Researcher: The starting design is a nanobody against a bacterial CinA C-terminal domain-containing protein.

Target: MVKSGTLDVPPELLDRYGAVSEEVVSAMAEGVQRQFAVAAALAITGIAGPGGGTPEKPVGTVWLAARFGAETRALKRMFPGDRGEIRARSAQAALDLLRRLLANVP

Starting design: QVQLQESGGGLVQPGGSLRLSCAASGTLSTTGRVGWYRQAPGKERELVASIRNRNTFLYAESVEGRFTISRDNVKNTLYLQMNSLKPEDTAMYYCRDDETNSWGQGTQVTVSS

Here is the predicted structure of the unmutated complex.
């Protein structure tokens, strides 16, 4: 999985929590920041469908993380709709989370 | 064993604000999760907000953008600033330190006209 190798996501996080989790999405954002030496980063992991869901993590389950400086914020959303709608909503929500982190607002 | 004591709850109108405090008798954990949970009558206790590893902040979708968790490591106190309160936020709010498996006794927040 690209998440483990390229972004330095510890393999034990993937094994313990799965790819769609707070722990993994936060590690992805931290990895992007470190790997590319940038001040701000964001990451998204989720299940856009039409398959891939489980009862515990159904289609539409999305974890978002944004990182600026030394602070990471994470957020879970359940988005309705088809794969395209879920992906579009995920991108919008992630950009909003990053905007609020950069602006130091809730 | 660390003891946690919540305060700051009360009755507030919709749209109002409250700041909850959780005073720890010792050091709040810095390598795990510390956070606020809430339990409304008849519901399961749910995570509201947490800080993991001092710098990773997590918020429940229902409070995101309205609540802010913070900590003061000198005072060993965890805070929850609650703005734009809604009747749905009515619950007993609990402070938790995952590493010490410690819970406070809770503080009641009631949002009603």

How does it sit?

Modeller: Every structure and binding effect here is predicted by computation, not measured. Numbering is sequential along each chain, with no antibody scheme.

The binder's CDR2 lies along a target strand. Binder N55 and F57 make backbone-to-backbone hydrogen bonds with target T72, and F57 makes another with A74, while binder T56 and L58 rest against the target. On one flank, binder R33 in CDR1 forms salt bridges with the target's helical E22 and E23, and binder R52 with E22. On the other, framework E61 pairs with target R77, and framework E64 with target R77 and R100.

Researcher: Take L to V at binder position 58, where leucine touches target E22, W63 and A74. Is predicted binding increased, decreased or unchanged?

Modeller: Increased, and this mutant becomes the running best. Valine keeps E22 and W63 but loses A74. Its beta-branched side chain, forked next to the backbone, favors an extended shape and may steady the strand pairing.

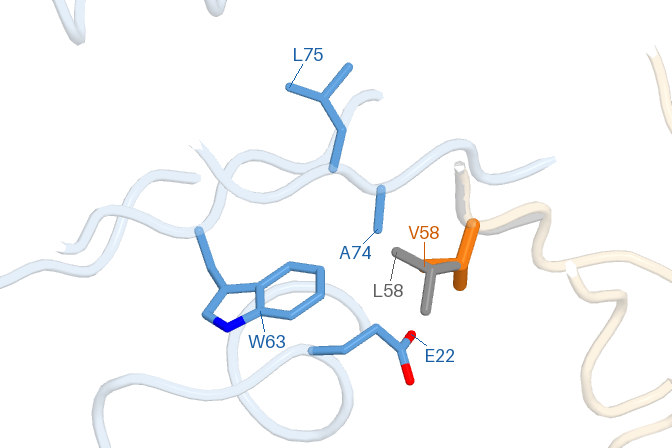
L to V at binder position 58, with the old side chain gray, the new one orange, and target E22, W63, A74 and L75 blue. Each close-up shows one of several predicted models, with close polar atoms joined by dashes; the text counts only contacts that most of the models share.

Researcher: Binder T56 rests against target T72. Does T to G at position 56 weaken or strengthen the modelled association?

Modeller: It weakens it greatly, so threonine stays. The binder can no longer be placed reliably. Glycine removes the side chain and probably loosens the backbone between two hydrogen-bonded neighbors.

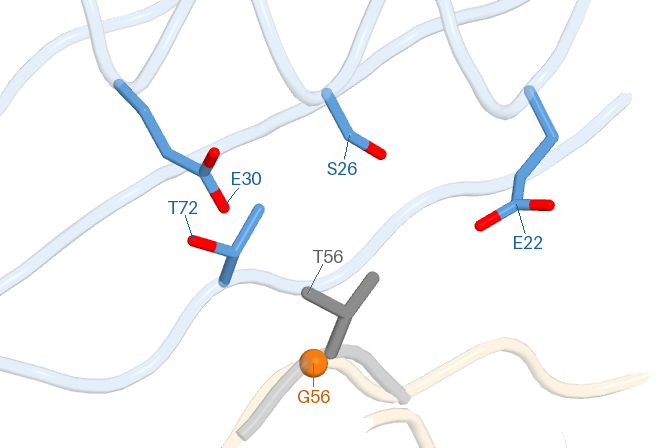
T to G at position 56, with target E22, S26, E30 and T72.

Researcher: In the running best, F57 lies against target E71 while its backbone bonds to T72 and A74. Does F to I at position 57 strengthen predicted binding?

Modeller: No, it is predicted to get far weaker, and the swap is dropped. No trustworthy arrangement emerges. Isoleucine may be a poor replacement for the flat ring against E71.

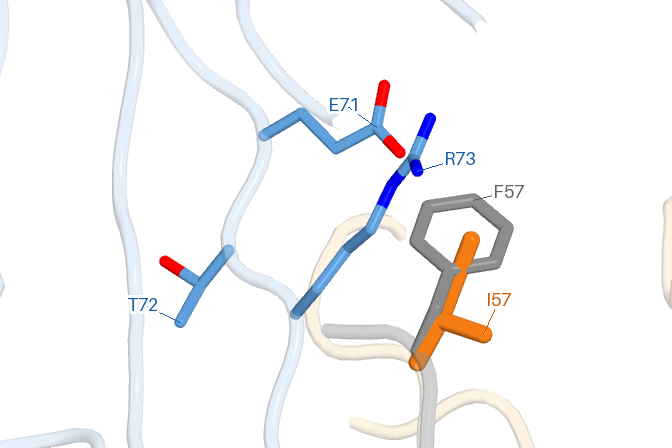
F to I at position 57, with target E71, T72 and R73.

Researcher: How would you classify T to Q at position 56, replacing the threonine that meets target T72?

Modeller: As a large decrease in predicted binding. The mutant's placement is uncertain. Glutamine is long, flexible and unbranched near the backbone, so it may lose threonine's compact fit.

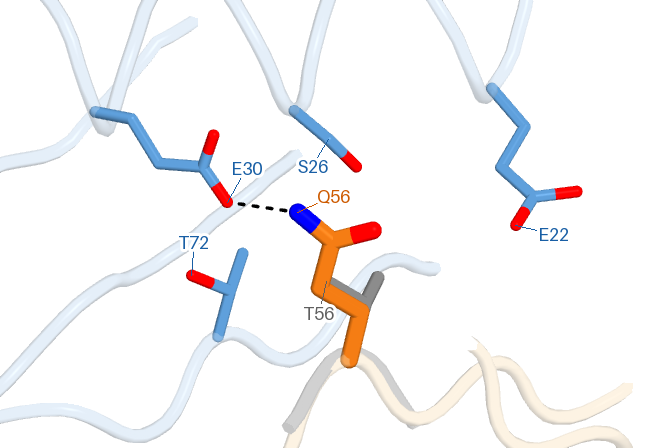
T to Q at position 56, beside target E22, S26, E30 and T72.

Researcher: And T to S at position 56, at that same contact with target T72: weaker or stronger?

Modeller: Much weaker in the prediction, again without a dependable pose. Serine keeps threonine's hydroxyl but lacks its methyl, which suggests that the branch matters more than the polar group.

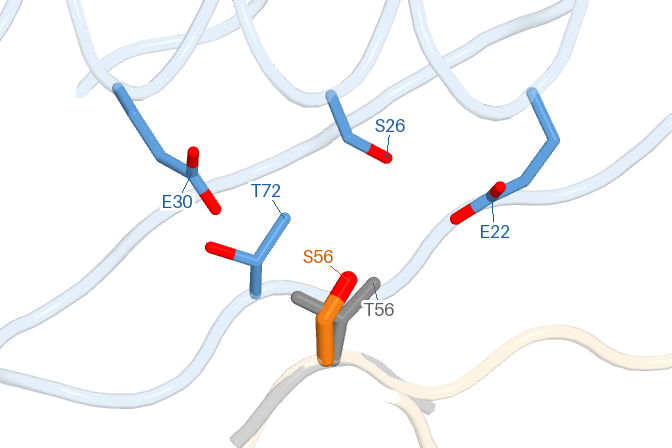
T to S at position 56, near target E22, S26, E30 and T72.

Researcher: Binder R52 in CDR2 has a salt bridge to target E22. Does R to P at position 52 strengthen binding?

Modeller: No, predicted binding gets weaker, so arginine stays. The complex is too uncertain to read contacts from. Proline cannot form the salt bridge and may also distort the backbone.

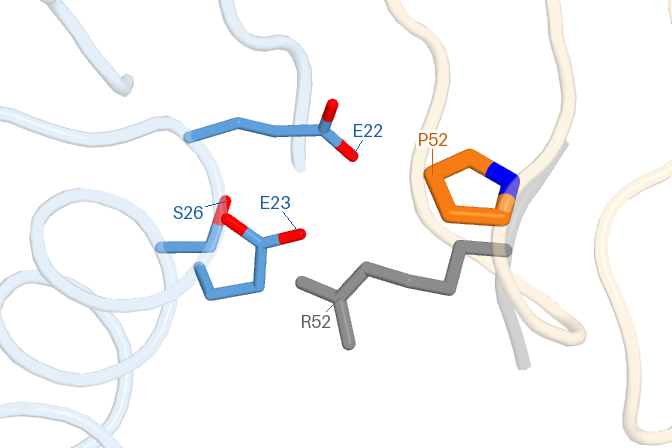
R to P at position 52, with target E22, E23 and S26.

Researcher: Binder N55 touches target A70 and hydrogen-bonds to its backbone, besides pairing with T72. What is the effect of N to S at position 55?

Modeller: Predicted binding is about unchanged, and the swap is not kept. Serine holds the backbone bond to T72, but the A70 contacts go, as does a backbone bond between binder Y59 and target A74. The contacts don't explain why those losses cost so little.

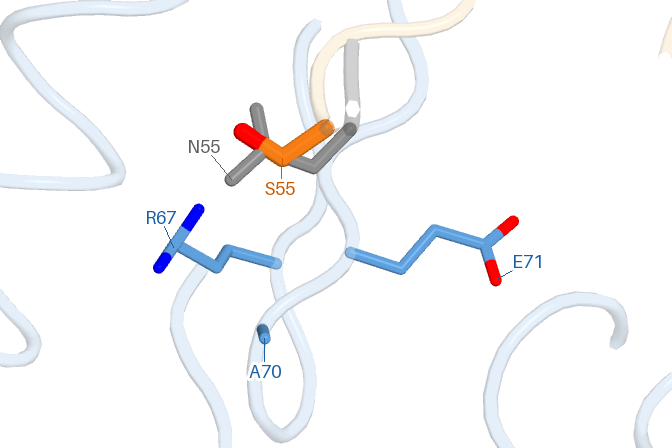
N to S at position 55, with target R67, A70 and E71.

Researcher: Binder N101 in CDR3 has no lasting contact with the target. Does N to D at position 101 weaken or strengthen the association?

Modeller: It is predicted to do neither, so asparagine stays. Aspartate doesn't engage the target either, and its charge is probably too distant to matter.

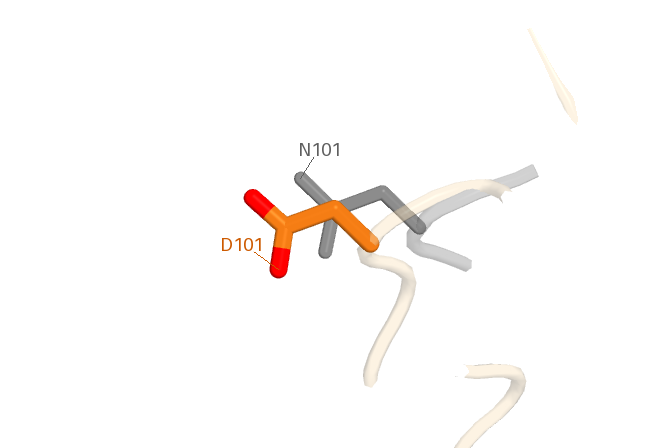
N to D at position 101, with no target residue close enough to draw.

Researcher: Binder D98, also in CDR3, likewise lacks a stable partner on the target. Does D to G at position 98 strengthen binding?

Modeller: No, computed binding stays about the same, and the running best stands. Glycine finds no partner, so this pose seems to depend little on that side chain.

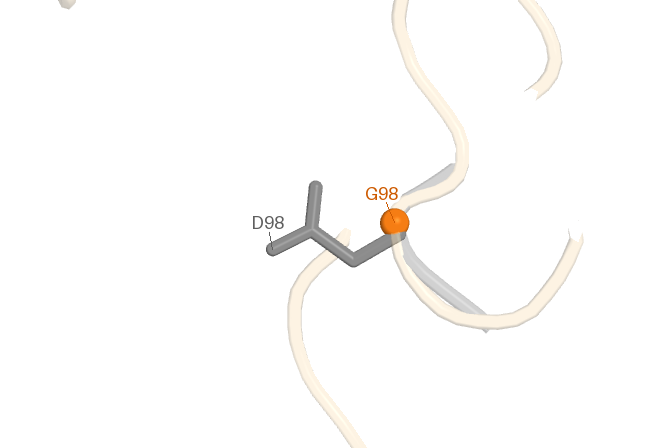
D to G at position 98, with no target residue near enough to show.

Researcher: Classify T to A at position 56, where the binder's threonine leans on target T72.

Modeller: Predicted binding is sharply decreased, and the swap is discarded. No pose is convincing. Alanine is nonpolar but small and unbranched, so it probably offers too little surface and too little support for a strand.

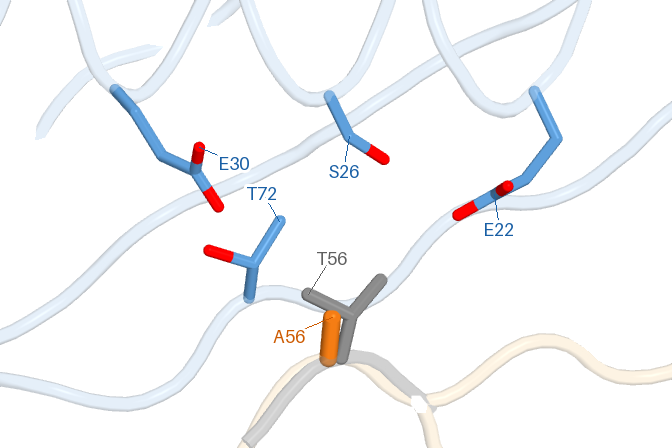
T to A at position 56, with target E22, S26, E30 and T72.

Researcher: Does T to I at position 56, again replacing the contact with target T72, weaken or strengthen the association?

Modeller: It greatly strengthens the predicted association. The running best now carries I56 and V58. Isoleucine keeps T72 and reaches S26 on the target's helix. Binder R52 also gains contact with target E23, and binder V58 with target A74. Isoleucine shares threonine's branching but is larger and nonpolar, so it plausibly preserves the strand shape while filling space between the target's strand and helix.

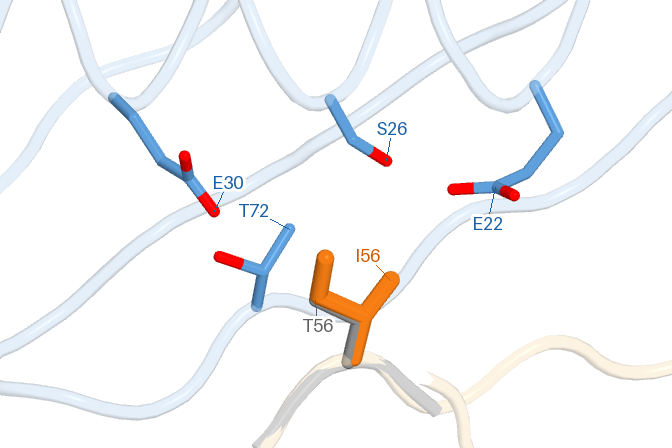
T to I at position 56, with target E22, S26, E30 and T72.

Researcher: Binder Y59 in CDR2 makes a backbone hydrogen bond with target A74. Does Y to S at position 59 strengthen binding?

Modeller: Yes, it strengthens predicted binding, and S59 joins the running best. Serine only grazes target A74 and L75, without that bond. Binder E64 now lies against target R100, though also near the like-charged D96. The smaller residue may let the binder settle differently, but these mixed changes don't clearly explain the gain.

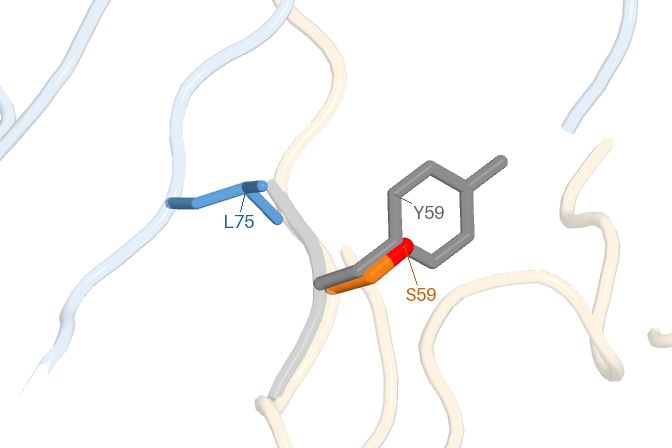
Y to S at position 59, with target L75.

Researcher: With S59 in place, consider I to T at position 56, where isoleucine touches target S26 and T72. Is binding increased, decreased or unchanged?

Modeller: Decreased in the prediction, so isoleucine stays. Threonine retains T72 but loses S26, supporting the idea that reaching the helix helps.

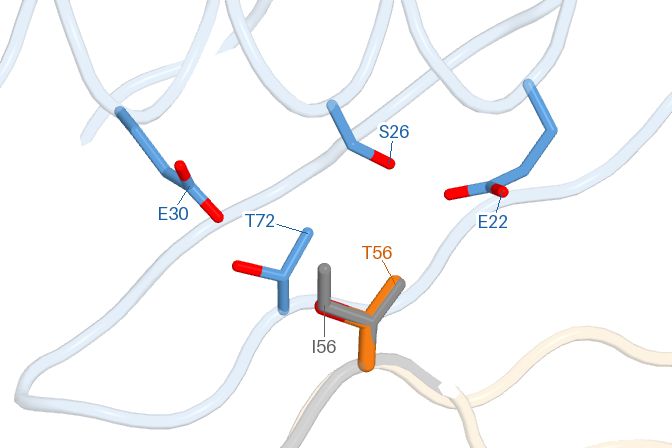
I to T at position 56, with target E22, S26, E30 and T72.

Researcher: Binder T100 in CDR3 makes no consistent target contact. Does T to S at position 100 weaken or strengthen the association?

Modeller: Neither, as modelled, and it is not carried forward. Serine is no more engaged, so the missing methyl presumably had no interface role.

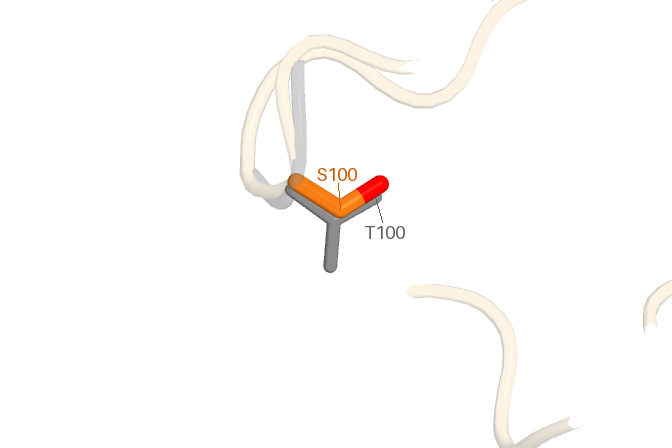
T to S at position 100, with no target residue within drawing range.

Researcher: Does F to W at position 57 strengthen binding? The phenylalanine touches target E71 and pairs with the backbone of T72 and A74.

Modeller: No, predicted binding gets weaker, and phenylalanine stays. Tryptophan keeps all of that and adds target R73, so the contacts don't account for the loss. Its larger ring may fit less comfortably.

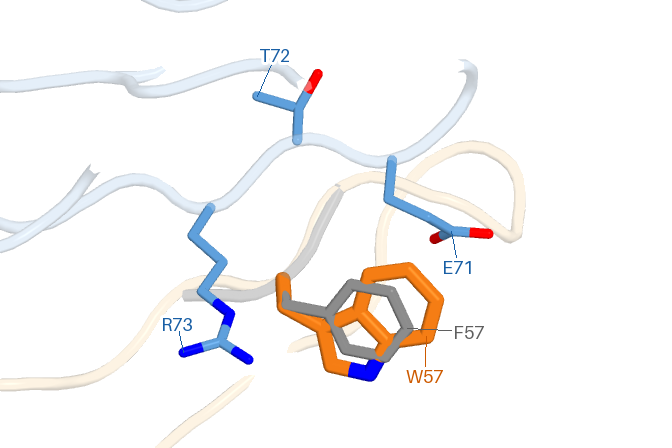
F to W at position 57, with target E71, T72 and R73.

Researcher: Binder R52 now bridges to target E22 and rests against E23. Does R to K at position 52 weaken or strengthen the association?

Modeller: It weakens the computed association, so arginine is retained. Lysine only brushes those glutamates, and binder I56 loses target S26. Positive charge alone seems insufficient; arginine's reach and broad hydrogen-bonding tip probably matter.

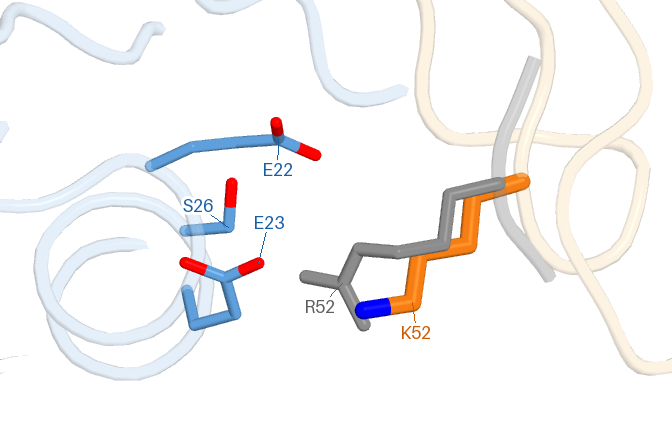
R to K at position 52, with target E22, E23 and S26.

Researcher: Binder N55 hydrogen-bonds to the backbone of target A70 and T72. Does N to F at position 55 strengthen binding?

Modeller: No, binding is expected to weaken, and the swap is left out. The T72 bond survives and the A70 bond goes. Serine lost that bond too without a clear penalty, so the ring's bulk or nonpolar character is the likelier cause.

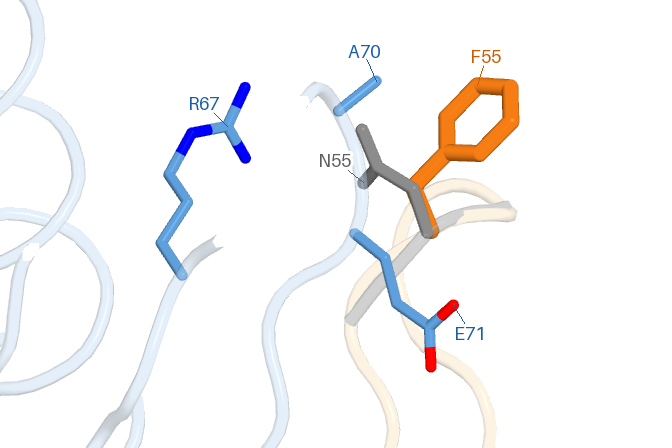
N to F at position 55, with target R67, A70 and E71.

Researcher: Which design is best overall?

Modeller: The one combining T to I at position 56, L to V at position 58 and Y to S at position 59. Its predicted binding is far better than the starting design's, with moderate confidence in the interface.

Final design: QVQLQESGGGLVQPGGSLRLSCAASGTLSTTGRVGWYRQAPGKERELVASIRNRNIFVSAESVEGRFTISRDNVKNTLYLQMNSLKPEDTAMYYCRDDETNSWGQGTQVTVSS

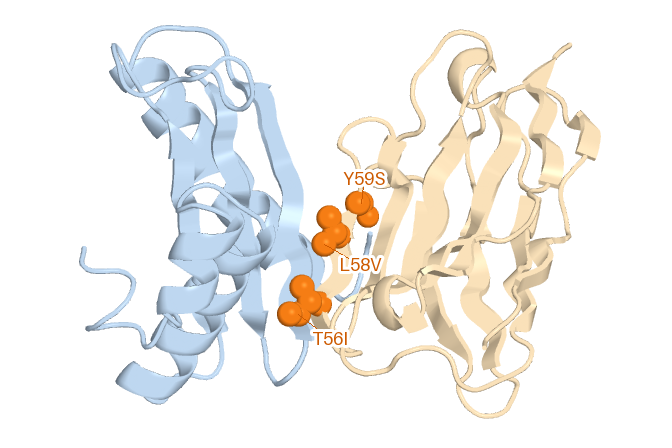
The whole final complex, with the target pale blue, the binder pale orange, and side chains that differ from the start as orange spheres.

Researcher: What does this target want from a binder?

Modeller: The predictions favor a CDR2 that pairs with the target strand at T72 and A74 through the backbone of binder positions 55 and 57. They prefer a beta-branched side chain at 56, especially isoleucine reaching target S26, then phenylalanine at 57, valine over leucine at 58 and serine over tyrosine at 59. A small polar residue, asparagine or serine, suits 55.

Complementary charges flank that strand. Arginine is favored at binder position 52, facing target E22 and E23. Binder R33 meets the same acidic patch, while binder E61 and E64 meet the basic patch of target R77 and R100, though no swap tests those three binder residues.

The predictions argue against glycine or the unbranched alanine, serine and glutamine at 56, isoleucine or tryptophan at 57, proline or lysine at 52, and phenylalanine at 55. The CDR3 swaps at 98, 100 and 101 make little predicted difference, so in this pose the fit of CDR2 deserves attention first.